A binder for this site on PtsN, a putative PTS IIA-like nitrogen-regulatory protein from Methylocella silvestris, faces a mixed surface. Leucines and isoleucines lie among arginines and aspartates, so covering the oily patches risks stripping water from charges that then need partners.

The target sequence: MTPEQIIGRDGVLLIEKTADKHALLATLAHRLAERAGCDEPALLAAVLKREALGSTGIGDGVAIPHARLANVKNPVGVLAILSRPVDFQAIDDKPVDVAVLLALPETGAGAALEALSCLSRRLRQSGLRADLRRAVSSGAAYEILCADRKP

The starting minibinder, 73 residues long: MKKYARQLLKDLESAGDDLKKLKEILKKIMKQYPYTFSFFKEPFEELMKKGSSKALKSLLIQMIEFIEDEEKQ

Computed backbone of the complex, before any changes:
């Protein structure tokens, strides 16, 4: 499973700023609902319910908010890069400027765990977040996300 | 084994911000759910070793979230 199998070219947003964490999640849920063909209010509610258990901000400006949904067959997500970071109550208390919202299947935890692990590994790779933050367009950011980093 | 996953949630609630108890819960997951644990080991190694109780608690919640599905397999 690769990041491009989850995100897709039309799943990347460059955002100047959002009002707060909730506004960011709402924006991501809107785009993700369009991509996944699912009910936007239900998606957002499920994401907020999961987030209430504990922040999905995993540190270094990265968050991977998610929800498990009955009608999702395969993991699908959207990536946002924010020019102005937003407070996300992340585990290292740093604001978040790189966020991926995932819609995950309720059954077959292997696929859901693979998606989370894949994106966490990719987004924590040295230099990637800096490159994403410098992208001048969503297309450029998508190419950076998908770039092969083999020596 | 939903009963074991529920016990982990109860242990987590009882542990509160006690880092020693949270690390004990982590050890239980490492031993009993190596498949689920394997997806968190590499990305969060530093957090698991040296993170705050807040950070470790957040990570444990994520692990327990998926343990139920491993029990179904």

Every structure and binding outcome here is predicted, not measured. The binder meets the target with helices 3 and 4. Each design edits the parent sequence, meaning the best so far, and is compared with it.

What do Y35K and E42D in helix 3 do alongside I61L in helix 4?

Result: The design is expected to be a weaker binder. The original residues rest against target G110, R121 and L53, respectively. The edited binder cannot be placed reliably, so no single edit can be blamed.

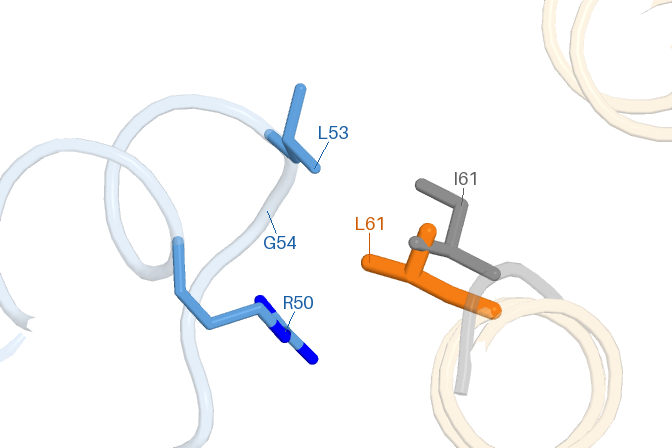
I61L near target R50, L53 and G54, with the old side chain gray, the new one orange and target residues blue. Dashes in these pictures mark polar contacts in a single prediction; the discussion ignores those that don't recur across predictions.

How does Y35W fare with F66L in helix 4?

Result: A weaker binder is expected, with no dependable pose. Binder F66 lies against target R68, A112, L113 and L116. Leucine may fill that space less well, though the larger ring at 35 could also matter.

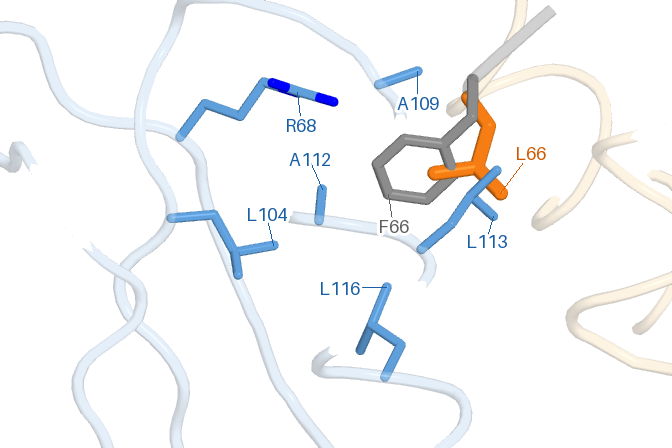
F66L among target R68, A112, L113 and L116.

What about F39W in helix 3 with E65L in helix 4?

Result: This too is expected to be a weaker binder, and its placement is uncertain. Binder F39 covers target L113, E114 and S117, while binder E65 makes a salt bridge to target R50 and a hydrogen bond to target H66. A leucine side chain can form neither bond, a plausible cost.

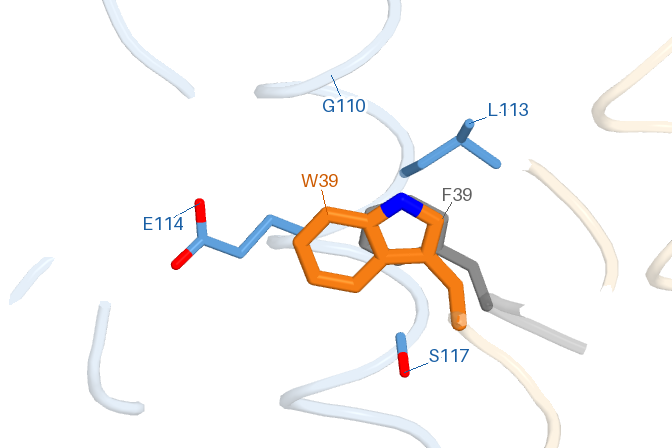
F39W beside target L113, E114 and S117.

Suppose F39I joins Q62E and F66W in helix 4?

Result: The expectation is a weaker binder, with no clear binding position. Binder Q62 only grazes target R50 and I58, whereas both phenylalanines touch target L113. Reshaping both at once may spoil the fit.

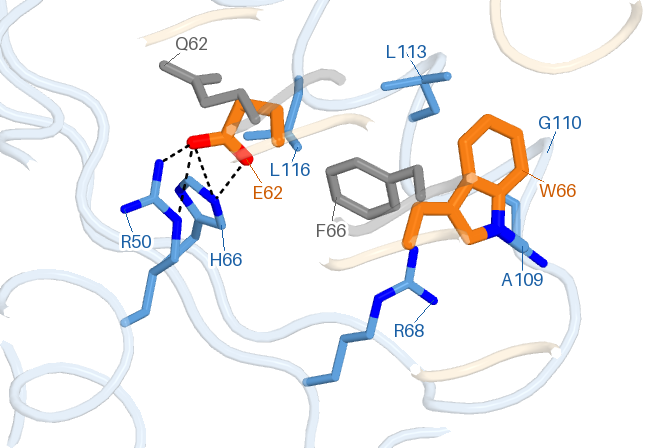
F66W and Q62E near target R50, H66, R68 and L113.

What follows from E42D and P43L, neighbours in helix 3?

Result: The design is expected to be a stronger binder and becomes the parent sequence. The shorter D42 largely withdraws from target R121, and L43 lies against target R124, where proline had a backbone hydrogen bond. Binder F44 leaves target I58. Replacing proline may steady the helix, but neither edit is tested alone.

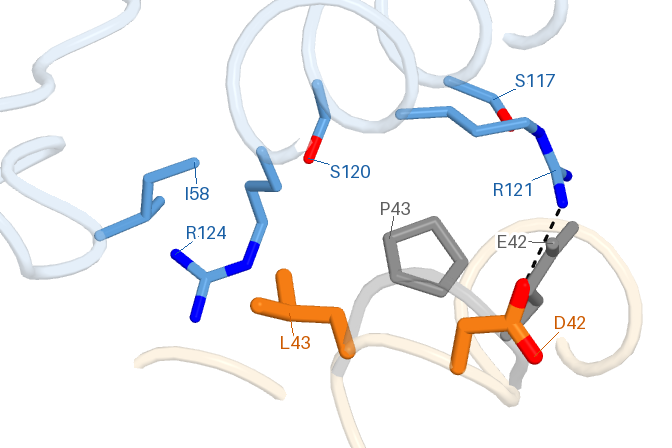
P43L and E42D with target I58, R121 and R124.

How do F39A and K50R in helix 3 combine with Q62I?

Result: A stronger binder is expected, and all three edits carry forward. Binder K50 simply touched target D92; arginine forms salt bridges with target D60 and D92 and leans on target I91. Its broad charged group plausibly suits this acidic pair. A39 retains only target L113, and I62 makes glancing contacts. Binder F40, L47 and D69 gain target S117, I58 and G110, respectively, while binder L43 loses target R124.

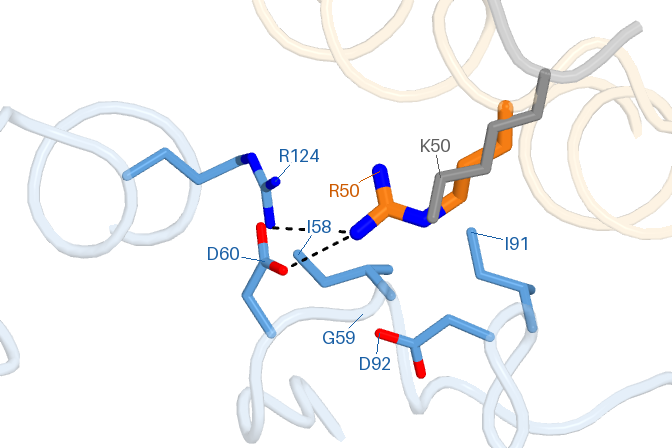
Binder K50R beside target D60, I91 and D92.

What happens with E65W, F66M and D69E, all in helix 4?

Result: This is expected to be a much weaker binder, with no trustworthy pose. Tryptophan removes the acid paired with target R50, methionine replaces the ring against target L104, A112, L113 and L116, and glutamate lengthens the partner of target R68. Any of these could contribute.

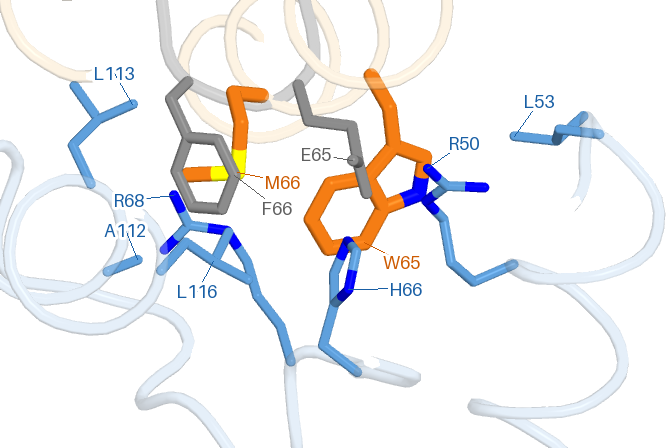
E65W and F66M near target R50, H66, L113 and L116.

And D42F together with K54M in helix 4?

Result: The design is expected to be a weaker binder. F42 gains contact with target S120 and R121, and binder A39 adds a backbone hydrogen bond with target S117. M54 still touches target I91 but loses lysine's salt bridge to target D93 and hydrogen bond to the backbone of target A90. Those losses may outweigh the gains.

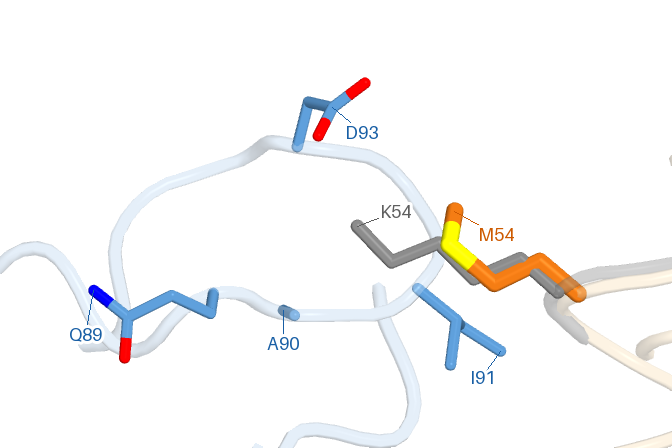
K54M beside target A90, I91 and D93.

Where do A55N and D69L in helix 4 lead?

Result: They are expected to give a weaker binder. Alanine only brushed target I91, while N55 hydrogen-bonds to its backbone and to target D93. L69 trades a salt bridge with target R68 for packing, although binder E68 picks up that charge. The binder shifts, and its Y35, A39 and F40 all leave target L113, perhaps too high a price for the new bonds.

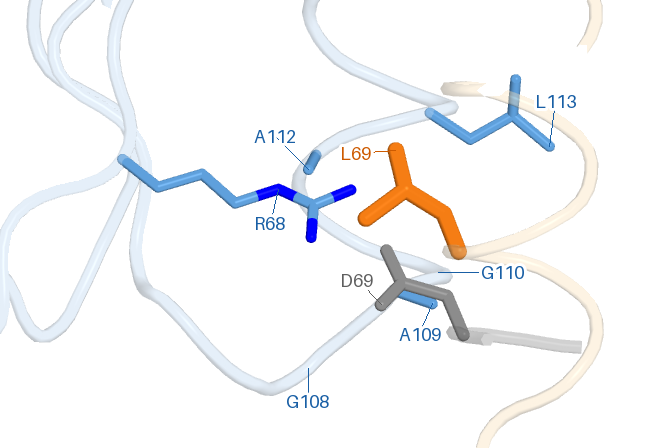
D69L near target R68, A109 and A112.

What if Y35W, I61Y and F66W come together?

Result: A far weaker binder is expected, and no reliable pose emerges. The parent residues meet target L113, L53 and the patch around L116, respectively. All three grow, so crowding is a reasonable guess.

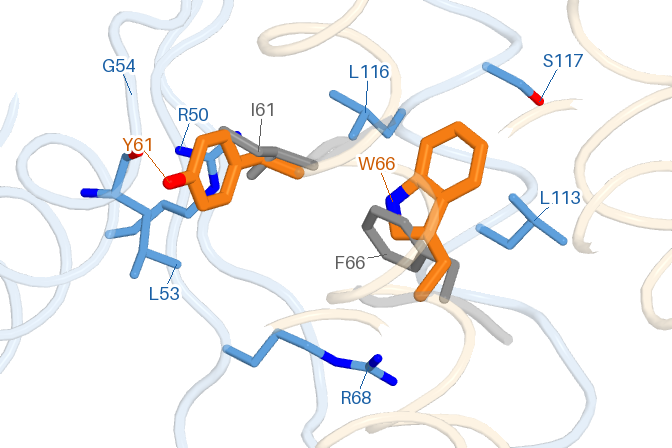
F66W and I61Y, laid onto the parent's pose, near target L53, L113 and L116.

How does E46D in helix 3 fare with K54E and F66V?

Result: It is expected to be a much weaker binder, of uncertain placement. Binder E46, paired with target R124 but close to target D60, is shortened. K54E would set an acid against target D93, and valine offers the target's leucines less surface than phenylalanine. Both seem unfavorable.

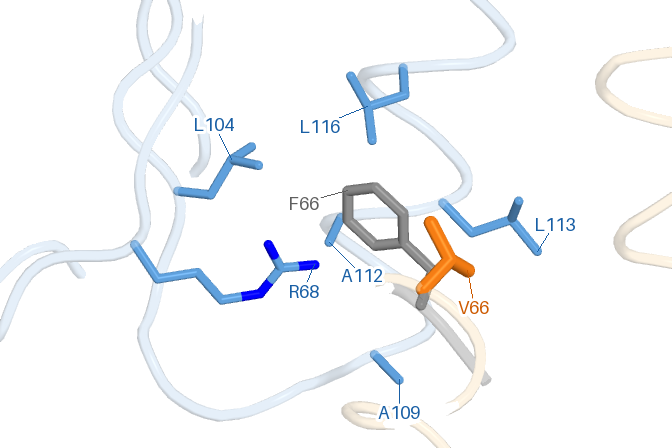
F66V among target L104, A112, L113 and L116.

What do K54Q, I61T and I62V do to the design?

Result: Again a much weaker binder is expected, without a settled pose. Glutamine lacks the charge that pairs with target D93, threonine offers target L53 less nonpolar surface, and valine trims a lightly engaged residue. Their shares cannot be separated.

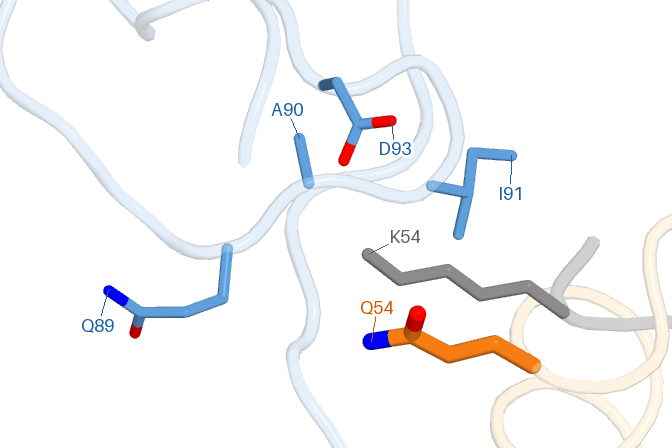
K54Q beside target A90, I91 and D93.

What comes of A39Y with I62L?

Result: The design is expected to bind about as well, and the parent sequence stays. Y39 reaches beyond target L113 to E114 and S117, L62 settles against target I64, and binder D42 pairs with target R121. However, binder F40, L43 and R50 each lose a packing contact, so the changes may cancel.

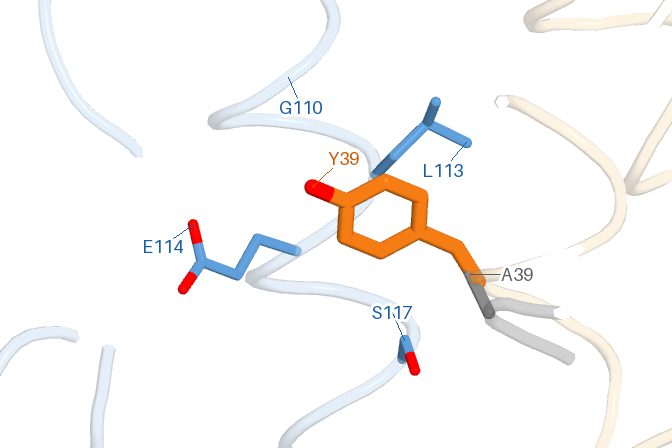
A39Y beside target L113, E114 and S117.

And A39M with D42Q?

Result: This is expected to be a far weaker binder, and it cannot be positioned with confidence. Binder A39 touches only target L113, and D42 hardly reaches target R121. Since position 39 has just accommodated tyrosine, size and contacts do not explain the drop.

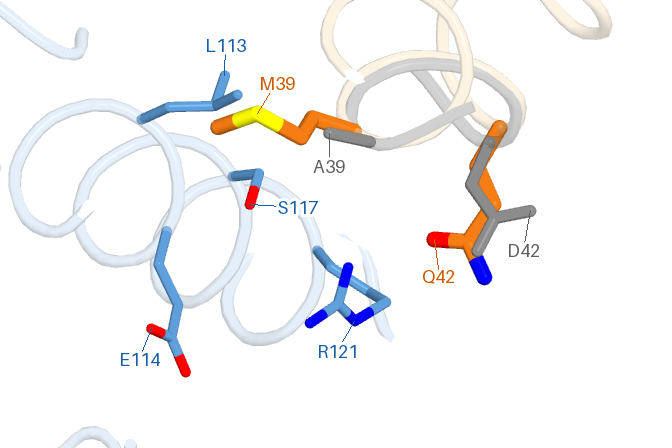
A39M and D42Q, laid onto the parent's pose, near target L113, S117 and R121.

Suppose the edits are L43P, A55T and I62Q?

Result: A much weaker binder is expected, with its pose in doubt. Binder L43 rests on target I58 in the parent, while A55 and I62 only skim the target. Restoring proline may cost that contact and strain the helix, though the other edits could contribute.

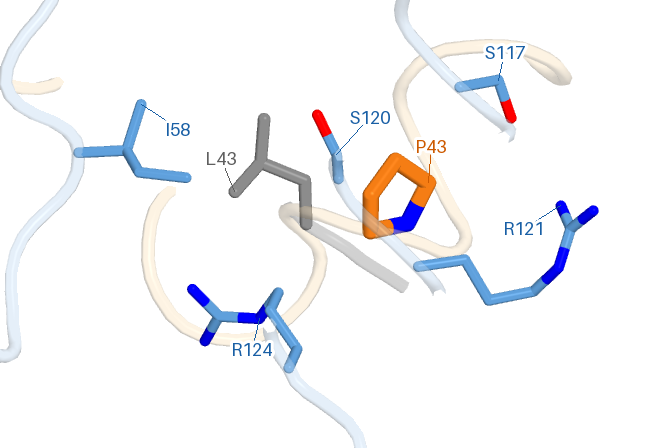
L43P near target I58, R121 and R124.

What is the effect of Y35M with E65D and E68D in helix 4?

Result: The design is expected to be a stronger binder and becomes the parent sequence. D65 keeps glutamate's salt bridge to target R50 and hydrogen bonds with target H66 and R68. M35 touches target L113 less than tyrosine did, and binder position 68 has no steady partner before or after. Binder F40 and D69 lose target S117 and G110, respectively. The contacts leave this gain unexplained.

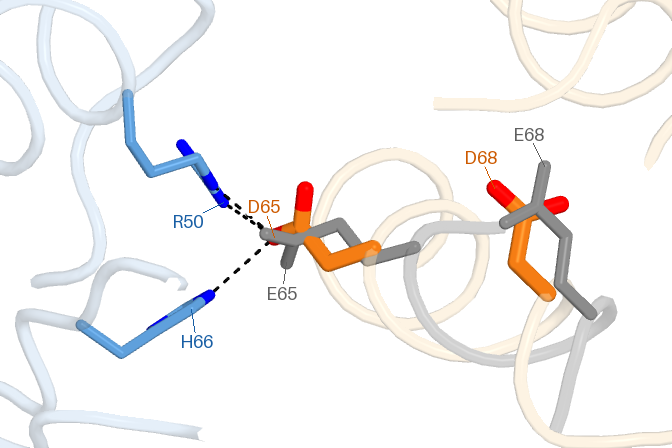
E65D and E68D with target R50 and H66.

How do A55E, I61M and D65Q play out?

Result: They are expected to make a much weaker binder, with no convincing pose. Glutamine cannot keep the salt bridge to target R50, E55 may bring an acid near target D93, and methionine changes the shape facing target L53. Poorer charge matching is one possible cause.

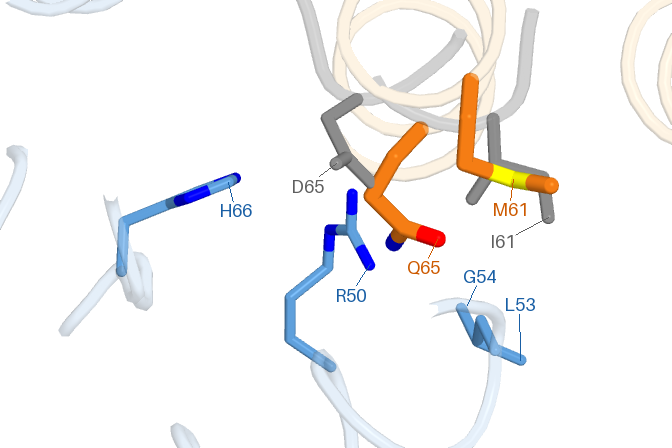
D65Q and I61M near target R50, L53 and H66.

What about K54R with I61T and I62V?

Result: A far weaker binder is expected. R54 keeps the salt bridge to target D93 but loses lysine's contacts with target A90 and I91. T61 still meets target L53 and V62 reaches target T56, yet binder A39 and F40 leave target L113. Keeping the charge at 54 apparently cannot rescue this combination.

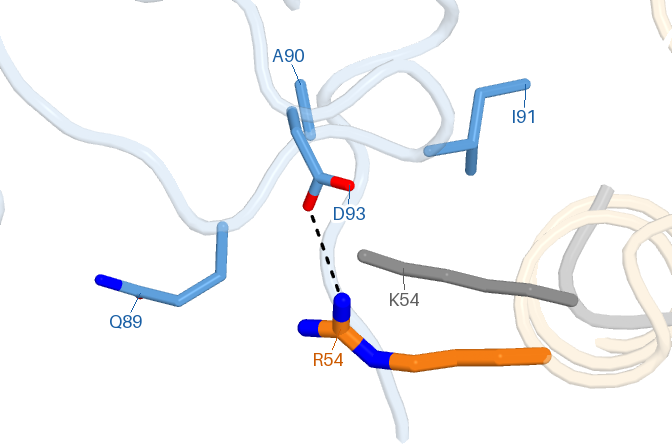
K54R beside target A90, I91 and D93.

What happens with S58A and I61L in helix 4?

Result: The design is expected to be a stronger binder, and both edits are kept. Where isoleucine touched only target L53, L61 spreads across target R50, L53 and G54. A58, like the serine, only brushes target S55 and I91. Broader packing may help, as may the greater helix preference of both new residues. I61L also appeared in the first design, so an edit's company matters.

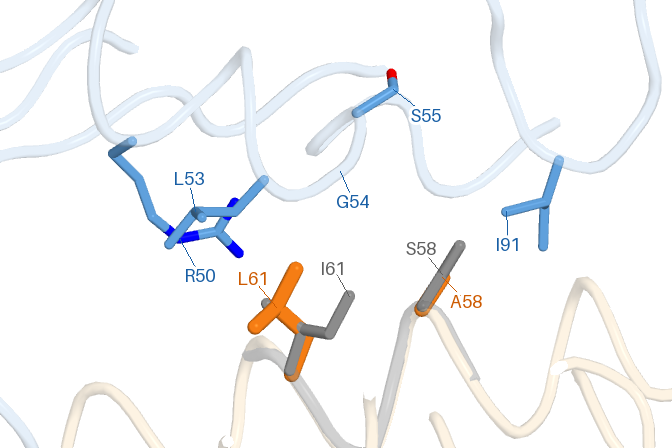
I61L and S58A near target R50, L53, G54 and S55.

This last design is the best overall, with a confidently predicted interface, and is expected to be a much stronger binder than the start. It carries Y35M, F39A, E42D, P43L, K50R, S58A, I61L, Q62I, E65D and E68D.

Its sequence: MKKYARQLLKDLESAGDDLKKLKEILKKIMKQYPMTFSAFKDLFEELMKRGSSKALKALLLIMIDFIDDEEKQ

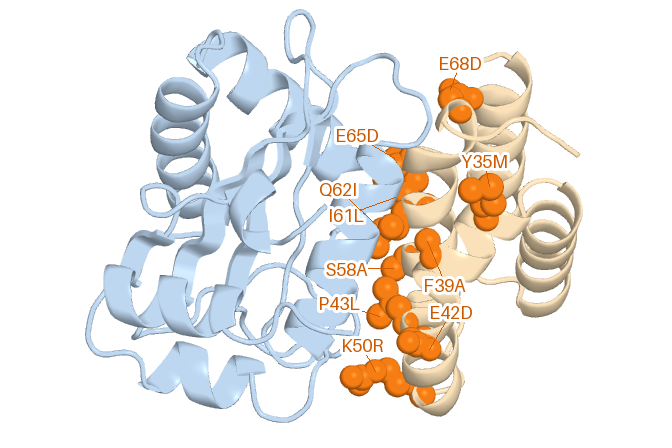
The final complex, with the target pale blue, the binder pale orange and side chains that differ from the start as orange spheres.

What, then, does this target want? The predictions favor nonpolar side chains fitted to its oily patches: binder F66 against target L104, A112, L113 and L116, supported by binder A39 and F40, and binder leucines 43, 47 and 61 on target I58, I91 and L53. Around these they favor matched charges: binder R50 for target D60 and D92, binder K54 for target D93, an acid at binder 65 for target R50 and H66, and binder D69 for target R68.

Because edits come in groups, the cautions are inferences. The predictions disfavor designs that replace binder F66 or K54, remove the acid at 65 or 69, return proline to 43, or pull helix 3 away from target L113, even when new contacts form elsewhere.